# Side-chain changes in a minibinder for a siderophore-interacting protein domain

Our target is the siderophore-interacting protein C-terminal domain-containing protein from Actinomycetes.

Target sequence: MDTSLETRGTRAERRAARQRSHHLVTADEHSLTELEVFLTTLPLCASGRIFIEVPEVADIGVIDAPGRMTVTWLAREQRSGAPGSGRACAPGQALARATCAWADEMMCDDEIETHVTLLGSYLGTADIIDHLTSALEISPALIHAPERFGLLPADR

Starting minibinder: LSPETRRLLEKLENAGEKLAGGRGEVKVFYNRLTDDYVVVIIAKREVAEELVKKFSSYEGKGVTVLLAEVAPNLFNVVAEMEKEGLKNFLAEN

Here is the predicted structure of the unmutated complex.
């Protein structure tokens, strides 16, 4: 019992304060409110990337995010769909492509724990989870997605 | 993917295409994190509602169904199936 408490600034507390949270976040036009709520839970020093897919350039807006996080907007009308289809990008496709490309470049360092929060559509989210867990071997425990999608094991 | 998983997904894709009747796009995949076989049918509201009714008859038997609008009048109808539910579904479809 005893031992006296070290007052503020215990070793564990100082280490936690220096450990920056690093985040990869995705959303689309159907989840902008959920995205804004999530961002309010982050510390001001949070770093990382937010990808937001919307239908048109006119839908690009402003999101209040921690200053060390970069926000990247993706307008579907500016992206091509499958080769030869003659169609614009399907919902979730641009988001999955950009997110996976970023992860390939930025999530190779096992010493930095990147938390992943995926608020986009079902198919795009499934593609991202598959890439992160199979190609990059990211722990599913670091990945969060809408529970109703059933894409991650329960209580993970 | 194992040969068995590929064969089961091919059967699920064929069953999904029959149910869609040319009025929807079908995608299938296996989720190795949850050991679920998944079919997604992308369709307009009327077709999507018909498909939800069909898949919902298997809820509680290893099939989970969800419906999401992903663009104006375009829906993802998702059926996630444990292996036992998949076997029962394929036997009837």
């Amino acid at each position: 019992m005893d031992t006296s408490l070290e007052t503020r600034g215990t070793r564990a507390e100082r280490r936690a304060a220096r450990q920056r949270s690093h985040h990869l976040v995705t959303a689309d036009e159907h989840s902008l409110t959920e995205l804004e709520v999530f961002l309010t839970t982050l510390p001001l020093c949070a770093s990382g990337r937010i990808f937001i897919e919307v239908p048109e350039v006119a839908d690009i807006g402003v999101i209040d995010a921690p200053g060390r996080m970069t926000v990247t907007w993706l307008a579907r009308e500016q992206r091509s769909g499958a080769p030869g289809s003659g169609r614009a990008c399907a919902p979730g496709q641009a988001l999955a492509r950009a997110t996976c490309a970023w992860a390939d470049e930025m999530m190779c360092d096992d010493e930095i724990e990147t938390h992943v929060t995926l608020l986009g559509s079902y198919l795009g989210t499934a593609d991202i989870i598959d890439h992160l867990t199979s190609a990059l071997e990211i722990s599913p425990a670091l990945i969060h997605a809408p529970e109703r999608f059933g894409l991650l094991p329960a209580d993970r | 993917l194992s040969p068995e998983t590929r064969r089961l997904l091919e059967k699920l894709e064929n069953a999904g295409e029959k149910l869609a009747g040319g009025r929807g796009e079908v995608k299938v995949f296996y989720n190795r994190l949850t050991d679920d076989y998944v079919v997604v049918i992308i369709a307009k509201r009327e077709v999507a509602e018909e498909l939800v009714k069909k898949f919902s008859s298997y809820e509680g038997k290893g099939v989970t169904v969800l419906l999401a609008e992903v663009a104006p009048n375009l829906f993802n109808v998702v059926a996630e199936m444990e292996k036992e539910g998949l076997k029962n579904f394929l036997a009837e479809n």

Every structure and outcome here comes from computation, and none from experiment.

## Round 1: L66S

The starting design is our template, the best design so far. We put serine in place of L66, which rests against target Y122 and F149 from the binder's third strand.

L66S versus the template: predicted binding is far weaker. The variant has no reliable pose. A small, polar serine probably cannot cover those aromatic rings as leucine does.

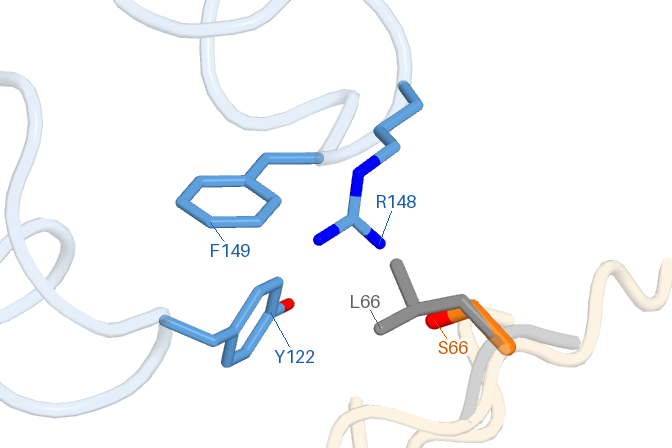
L66S overlaid on the template's pose, with the old side chain gray, the new one orange, and target Y122, R148 and F149 blue. Dashes in these pictures mark polar contacts in a single prediction; the description keeps to bonds found in a majority of the models.

## Round 2: L67E

Next door, binder L67 makes no lasting contact with the target. We try glutamate.

The predicted affinity with L67E trails the template's by a wide margin, and the binder's placement becomes uncertain. Contacts don't explain this, though a charge here might disturb the binder's own fold.

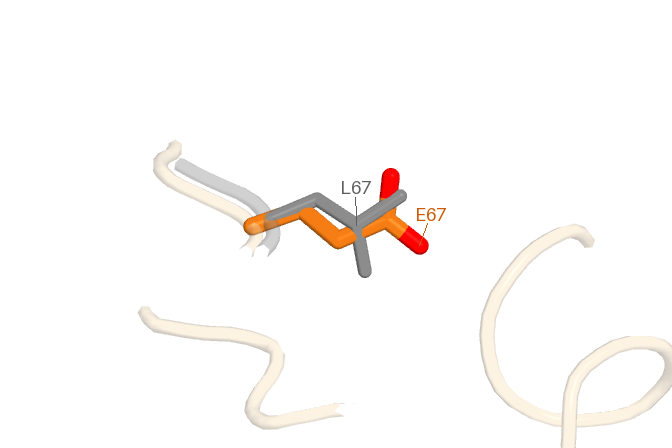
L67E overlaid on the template's pose, with no target residue close enough to draw.

## Round 3: S57I

Now we move to the binder's second helix, where S57 has no steady partner on the target.

The change is S57I, and the modelled hold on the target is much tighter. I57 has no steady partner either, but binder T34 now lies against target R156, and binder E82 forms a salt bridge with that arginine. The effect seems indirect, perhaps through better packing within the binder. S57I joins the template.

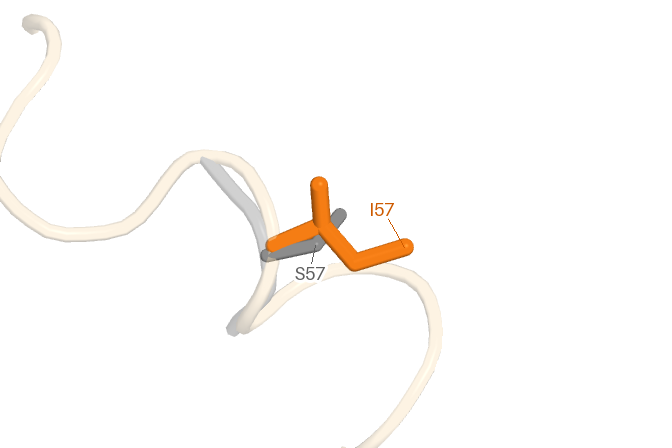
S57I, with no target residue close enough to draw.

## Round 4: D36P

D36, on the binder's second strand, just grazes target R156. We make it proline.

Against the template, D36P is predicted to bind far more weakly, and no dependable pose emerges. Proline restricts the backbone and lacks an amide hydrogen, so it may distort the strand.

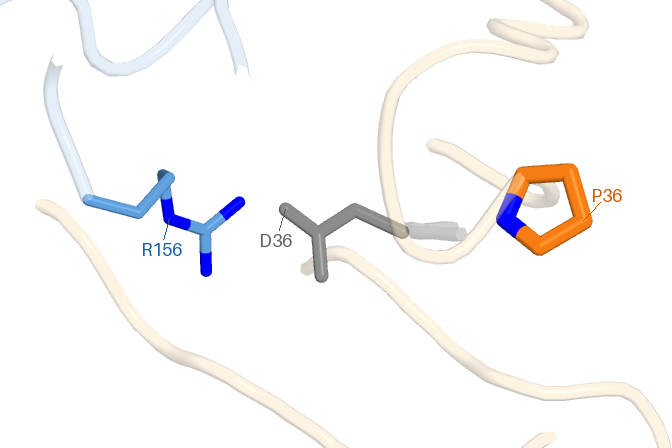
D36P beside target R156.

## Round 5: T34W

Binder loop residue T34 touches target L152, P153 and R156, with a backbone hydrogen bond to that arginine. We substitute tryptophan.

The affinity expected from T34W falls well short of the template's. We cannot place this variant confidently. The loop already lies close to the target and probably has no room for so large a ring system.

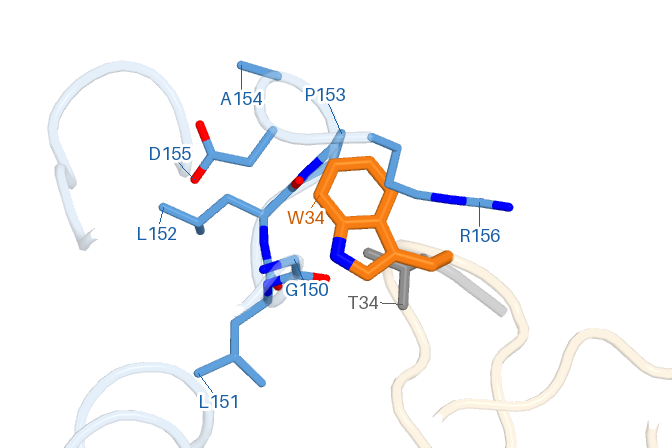
T34W overlaid on the template's pose, alongside target G150 through R156.

## Round 6: F29L

On the binder's first strand, F29 presses against target Y122 and A126.

We change it to leucine, and the computed hold is much looser. L29 only brushes target L123 and A126. Binder L66 picks up target R148, but the salt bridge from binder E82 to target R156 disappears. Hydrophobic character alone seems insufficient here, and the ring's reach and flat face probably matter.

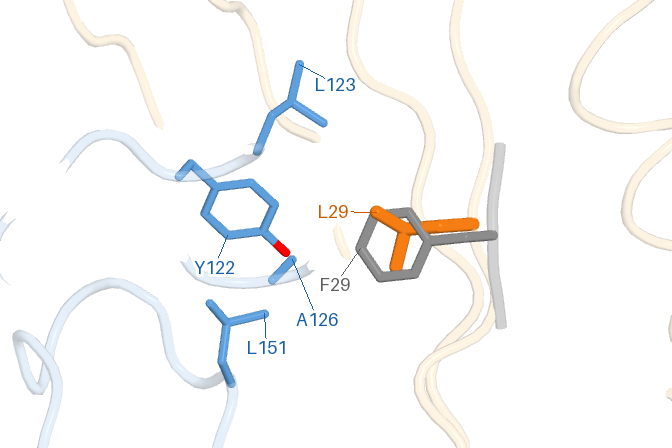
F29L with target Y122, L123, A126 and L151.

## Round 7: L33Y

Back in the binder's loop, L33 sits against target T133 and P153. We try tyrosine.

L33Y versus the template: far weaker predicted binding, with no trustworthy pose. A longer, rigid side chain with a polar tip may fit poorly in the space leucine occupies.

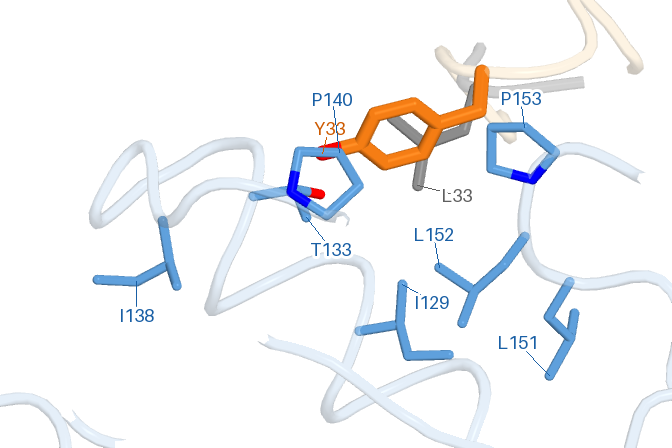
L33Y among target I129, T133, P140 and P153.

## Round 8: V38M

V38, on the binder's second strand, contacts target Y122. We replace it with methionine.

The modelled affinity of V38M lies far below the template's, and the arrangement of the complex is uncertain. Valine is compact and suits a strand, whereas the longer, flexible methionine may crowd the target's tyrosine.

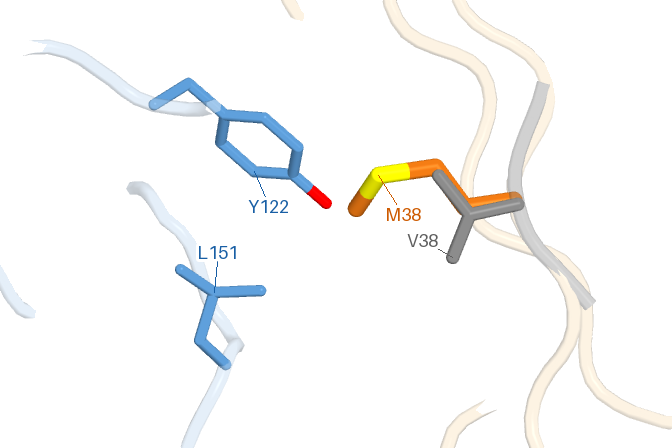
V38M overlaid on the template's pose, near target Y122 and L151.

## Round 9: V40F

Further along that strand, binder V40 meets target Y122 and L123.

The change is to phenylalanine, and the predicted grip is much looser. No convincing pose remains. As at binder position 38, extra bulk probably overfills a close fit.

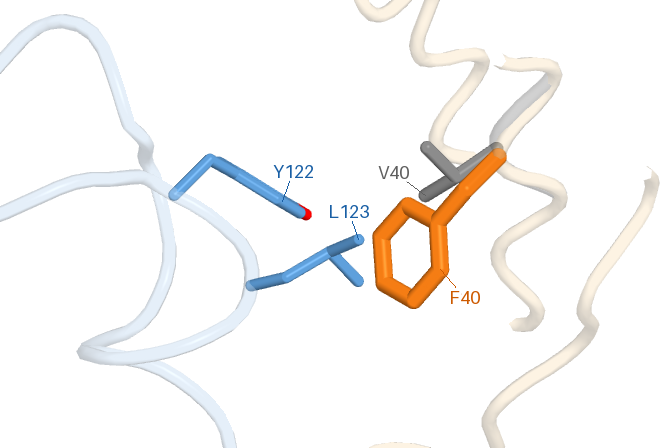
V40F overlaid on the template's pose, near target Y122 and L123.

## Round 10: L33G

We return to binder L33, the partner of target T133 and P153, and remove its side chain.

Compared with the template, L33G is expected to bind far more weakly. Its position on the target is unresolved. Glycine offers no side-chain packing and may loosen the loop. Taken with the tyrosine result, this suggests a need for a medium-sized hydrophobic residue.

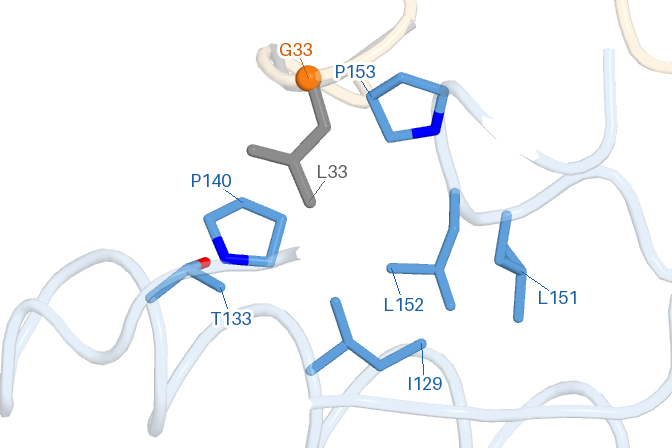
L33G overlaid on the template's pose, among target I129, T133, P140 and P153.

## Round 11: E82F

E82, in another binder loop, forms the salt bridge with target R156. We swap in phenylalanine.

The computed affinity with E82F lags far behind the template's, and we get no reliable pose. Phenylalanine cannot form a salt bridge, so the missing negative charge is a likely cause.

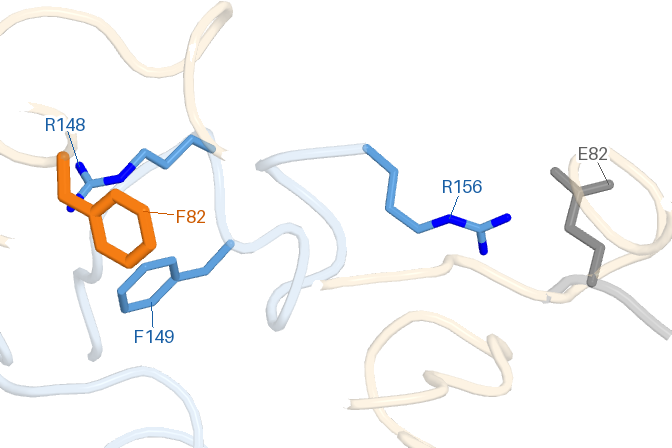
E82F overlaid on the template's pose, with target R148, F149 and R156.

## Round 12: E80L

On the binder's fourth strand, E80 leans on target Y122 and hydrogen-bonds to it.

We change it to leucine, and the predicted hold is neither appreciably tighter nor looser. L80 touches target G150 instead. Meanwhile, binder T64 gains a hydrogen bond to target R156, and binder L66 reaches target R148. These gains may offset the lost contacts. The template keeps E80.

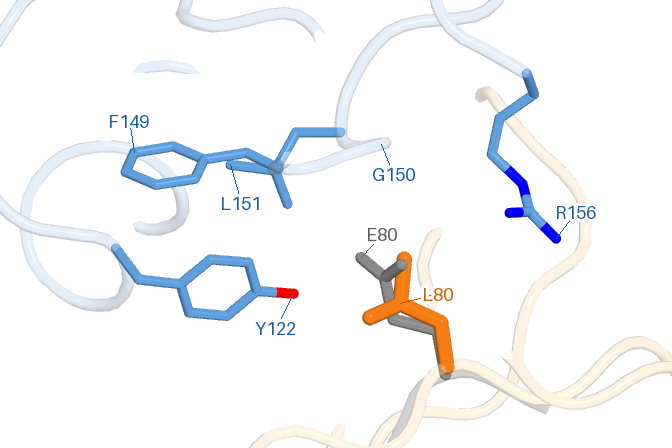
E80L with target Y122, F149, G150 and R156.

## Round 13: E80Y

We stay at binder E80, with its packing and hydrogen bond to target Y122, and try tyrosine.

The predicted affinity conferred by E80Y exceeds the template's. Y80 hydrogen-bonds to the backbone of target R148 and lies against target F149, G150 and R156. Binder R32 also gains packing against target T133. Tyrosine probably helps by combining a broad ring with a hydroxyl, both of which leucine lacks. We carry E80Y forward alongside S57I.

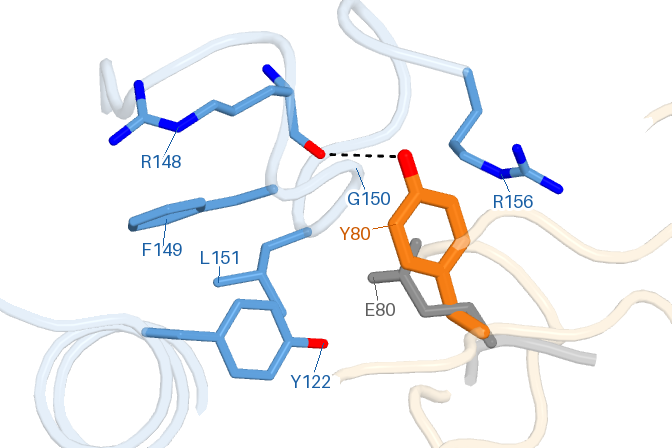
E80Y with target Y122, R148, F149, G150 and R156.

## Round 14: R32L

Binder loop residue R32 hydrogen-bonds to target T133 and rests along target T133 and S134. We make it leucine.

R32L versus the template: much weaker in the prediction, with no well-defined pose. Leucine's side chain is shorter and cannot hydrogen-bond, which probably makes it a poor match for this polar patch.

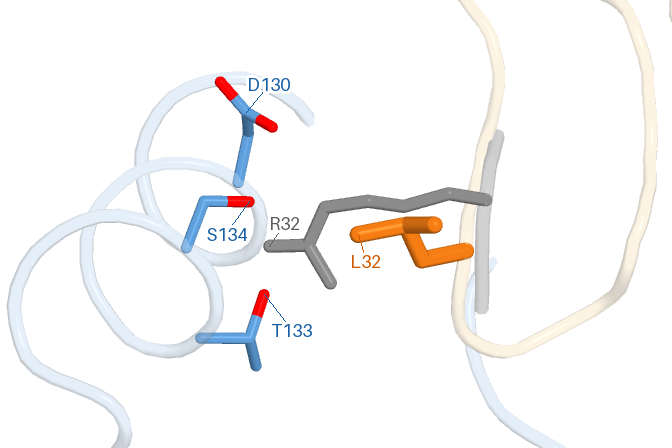
R32L near target D130, T133 and S134.

## Round 15: A71L

A71, on the binder's third strand, makes only glancing contact with target H30 and P91. We enlarge it to leucine.

The affinity modelled for A71L trails the template's by a long way. L71 does settle against target P91, so the contacts alone don't account for the drop. Crowding is one possibility.

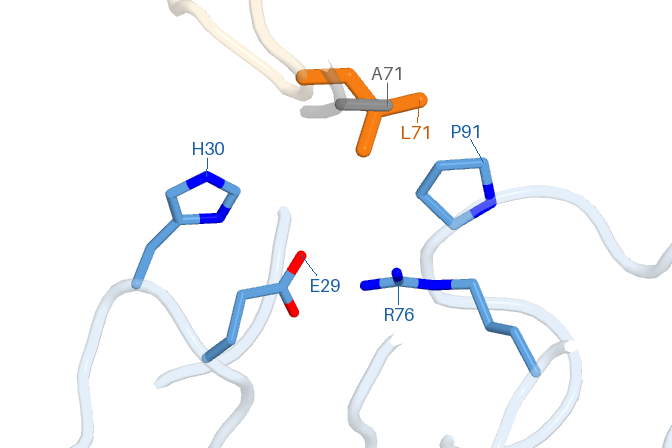
A71L with target E29, H30, R76 and P91.

## Round 16: A71V

Again we take binder A71, lightly touching target H30 and P91.

This time the change is to valine, and the expected hold is much looser. V71 contacts target P91, while binder V38 loses its contact with target Y122. Both larger residues may nudge the binder out of its preferred position, so the template keeps alanine.

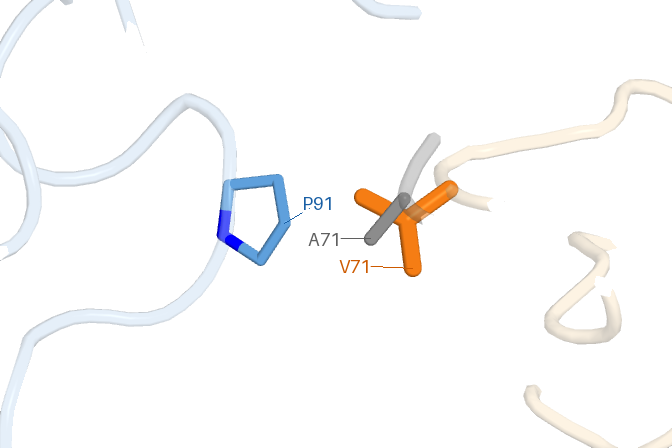
A71V beside target P91.

## The design with S57I and E80Y

The best design in the series carries S57I and E80Y. It is predicted to bind far more strongly than the start, and its interface is modelled with confidence. In it, binder D36 and E82 both form salt bridges with target R156.

Final sequence: LSPETRRLLEKLENAGEKLAGGRGEVKVFYNRLTDDYVVVIIAKREVAEELVKKFSIYEGKGVTVLLAEVAPNLFNVVAYMEKEGLKNFLAEN

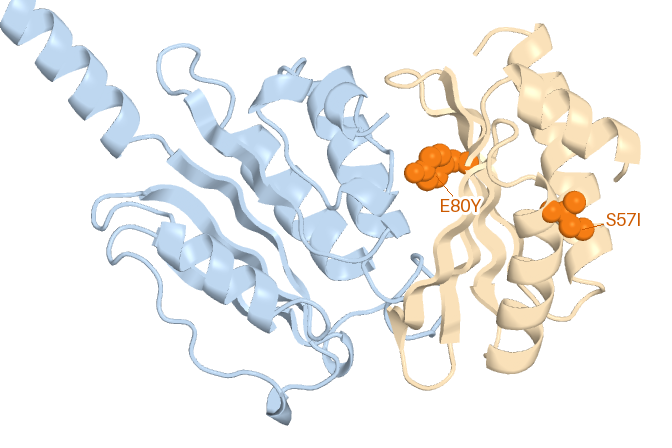
The whole final complex, with the target pale blue, the binder pale orange, and the side chains from S57I and E80Y as orange spheres.

## What this target wants from a binder

The predictions favor a closely fitted hydrophobic surface around target Y122, L123, A126 and F149. On the binder, that means an aromatic ring at 29, compact valines at 38 and 40, and leucine at 66. Binder K27, N31, V70 and V78 also contact the target, but we have no variants to judge them by.

In the binder's loop, they favor arginine at 32 to hydrogen-bond with target T133, a medium-sized hydrophobic residue at 33, and a small one such as threonine at 34. Near the target's C-terminal end, they favor tyrosine at binder position 80 and a negative charge at 82, facing target R156. Away from direct contact, they prefer the hydrophobic binder residues I57 and L67.

What should we avoid? The predictions argue against added bulk at binder positions 33, 34, 38, 40 and 71, against smaller side chains at 29, 33 and 66, and against proline at 36. They also disfavor trading the charges at 32 and 82 for hydrophobic groups. As binder position 71 shows, a new contact can come with weaker predicted binding, so we have to judge each side chain by how the whole interface fits around it.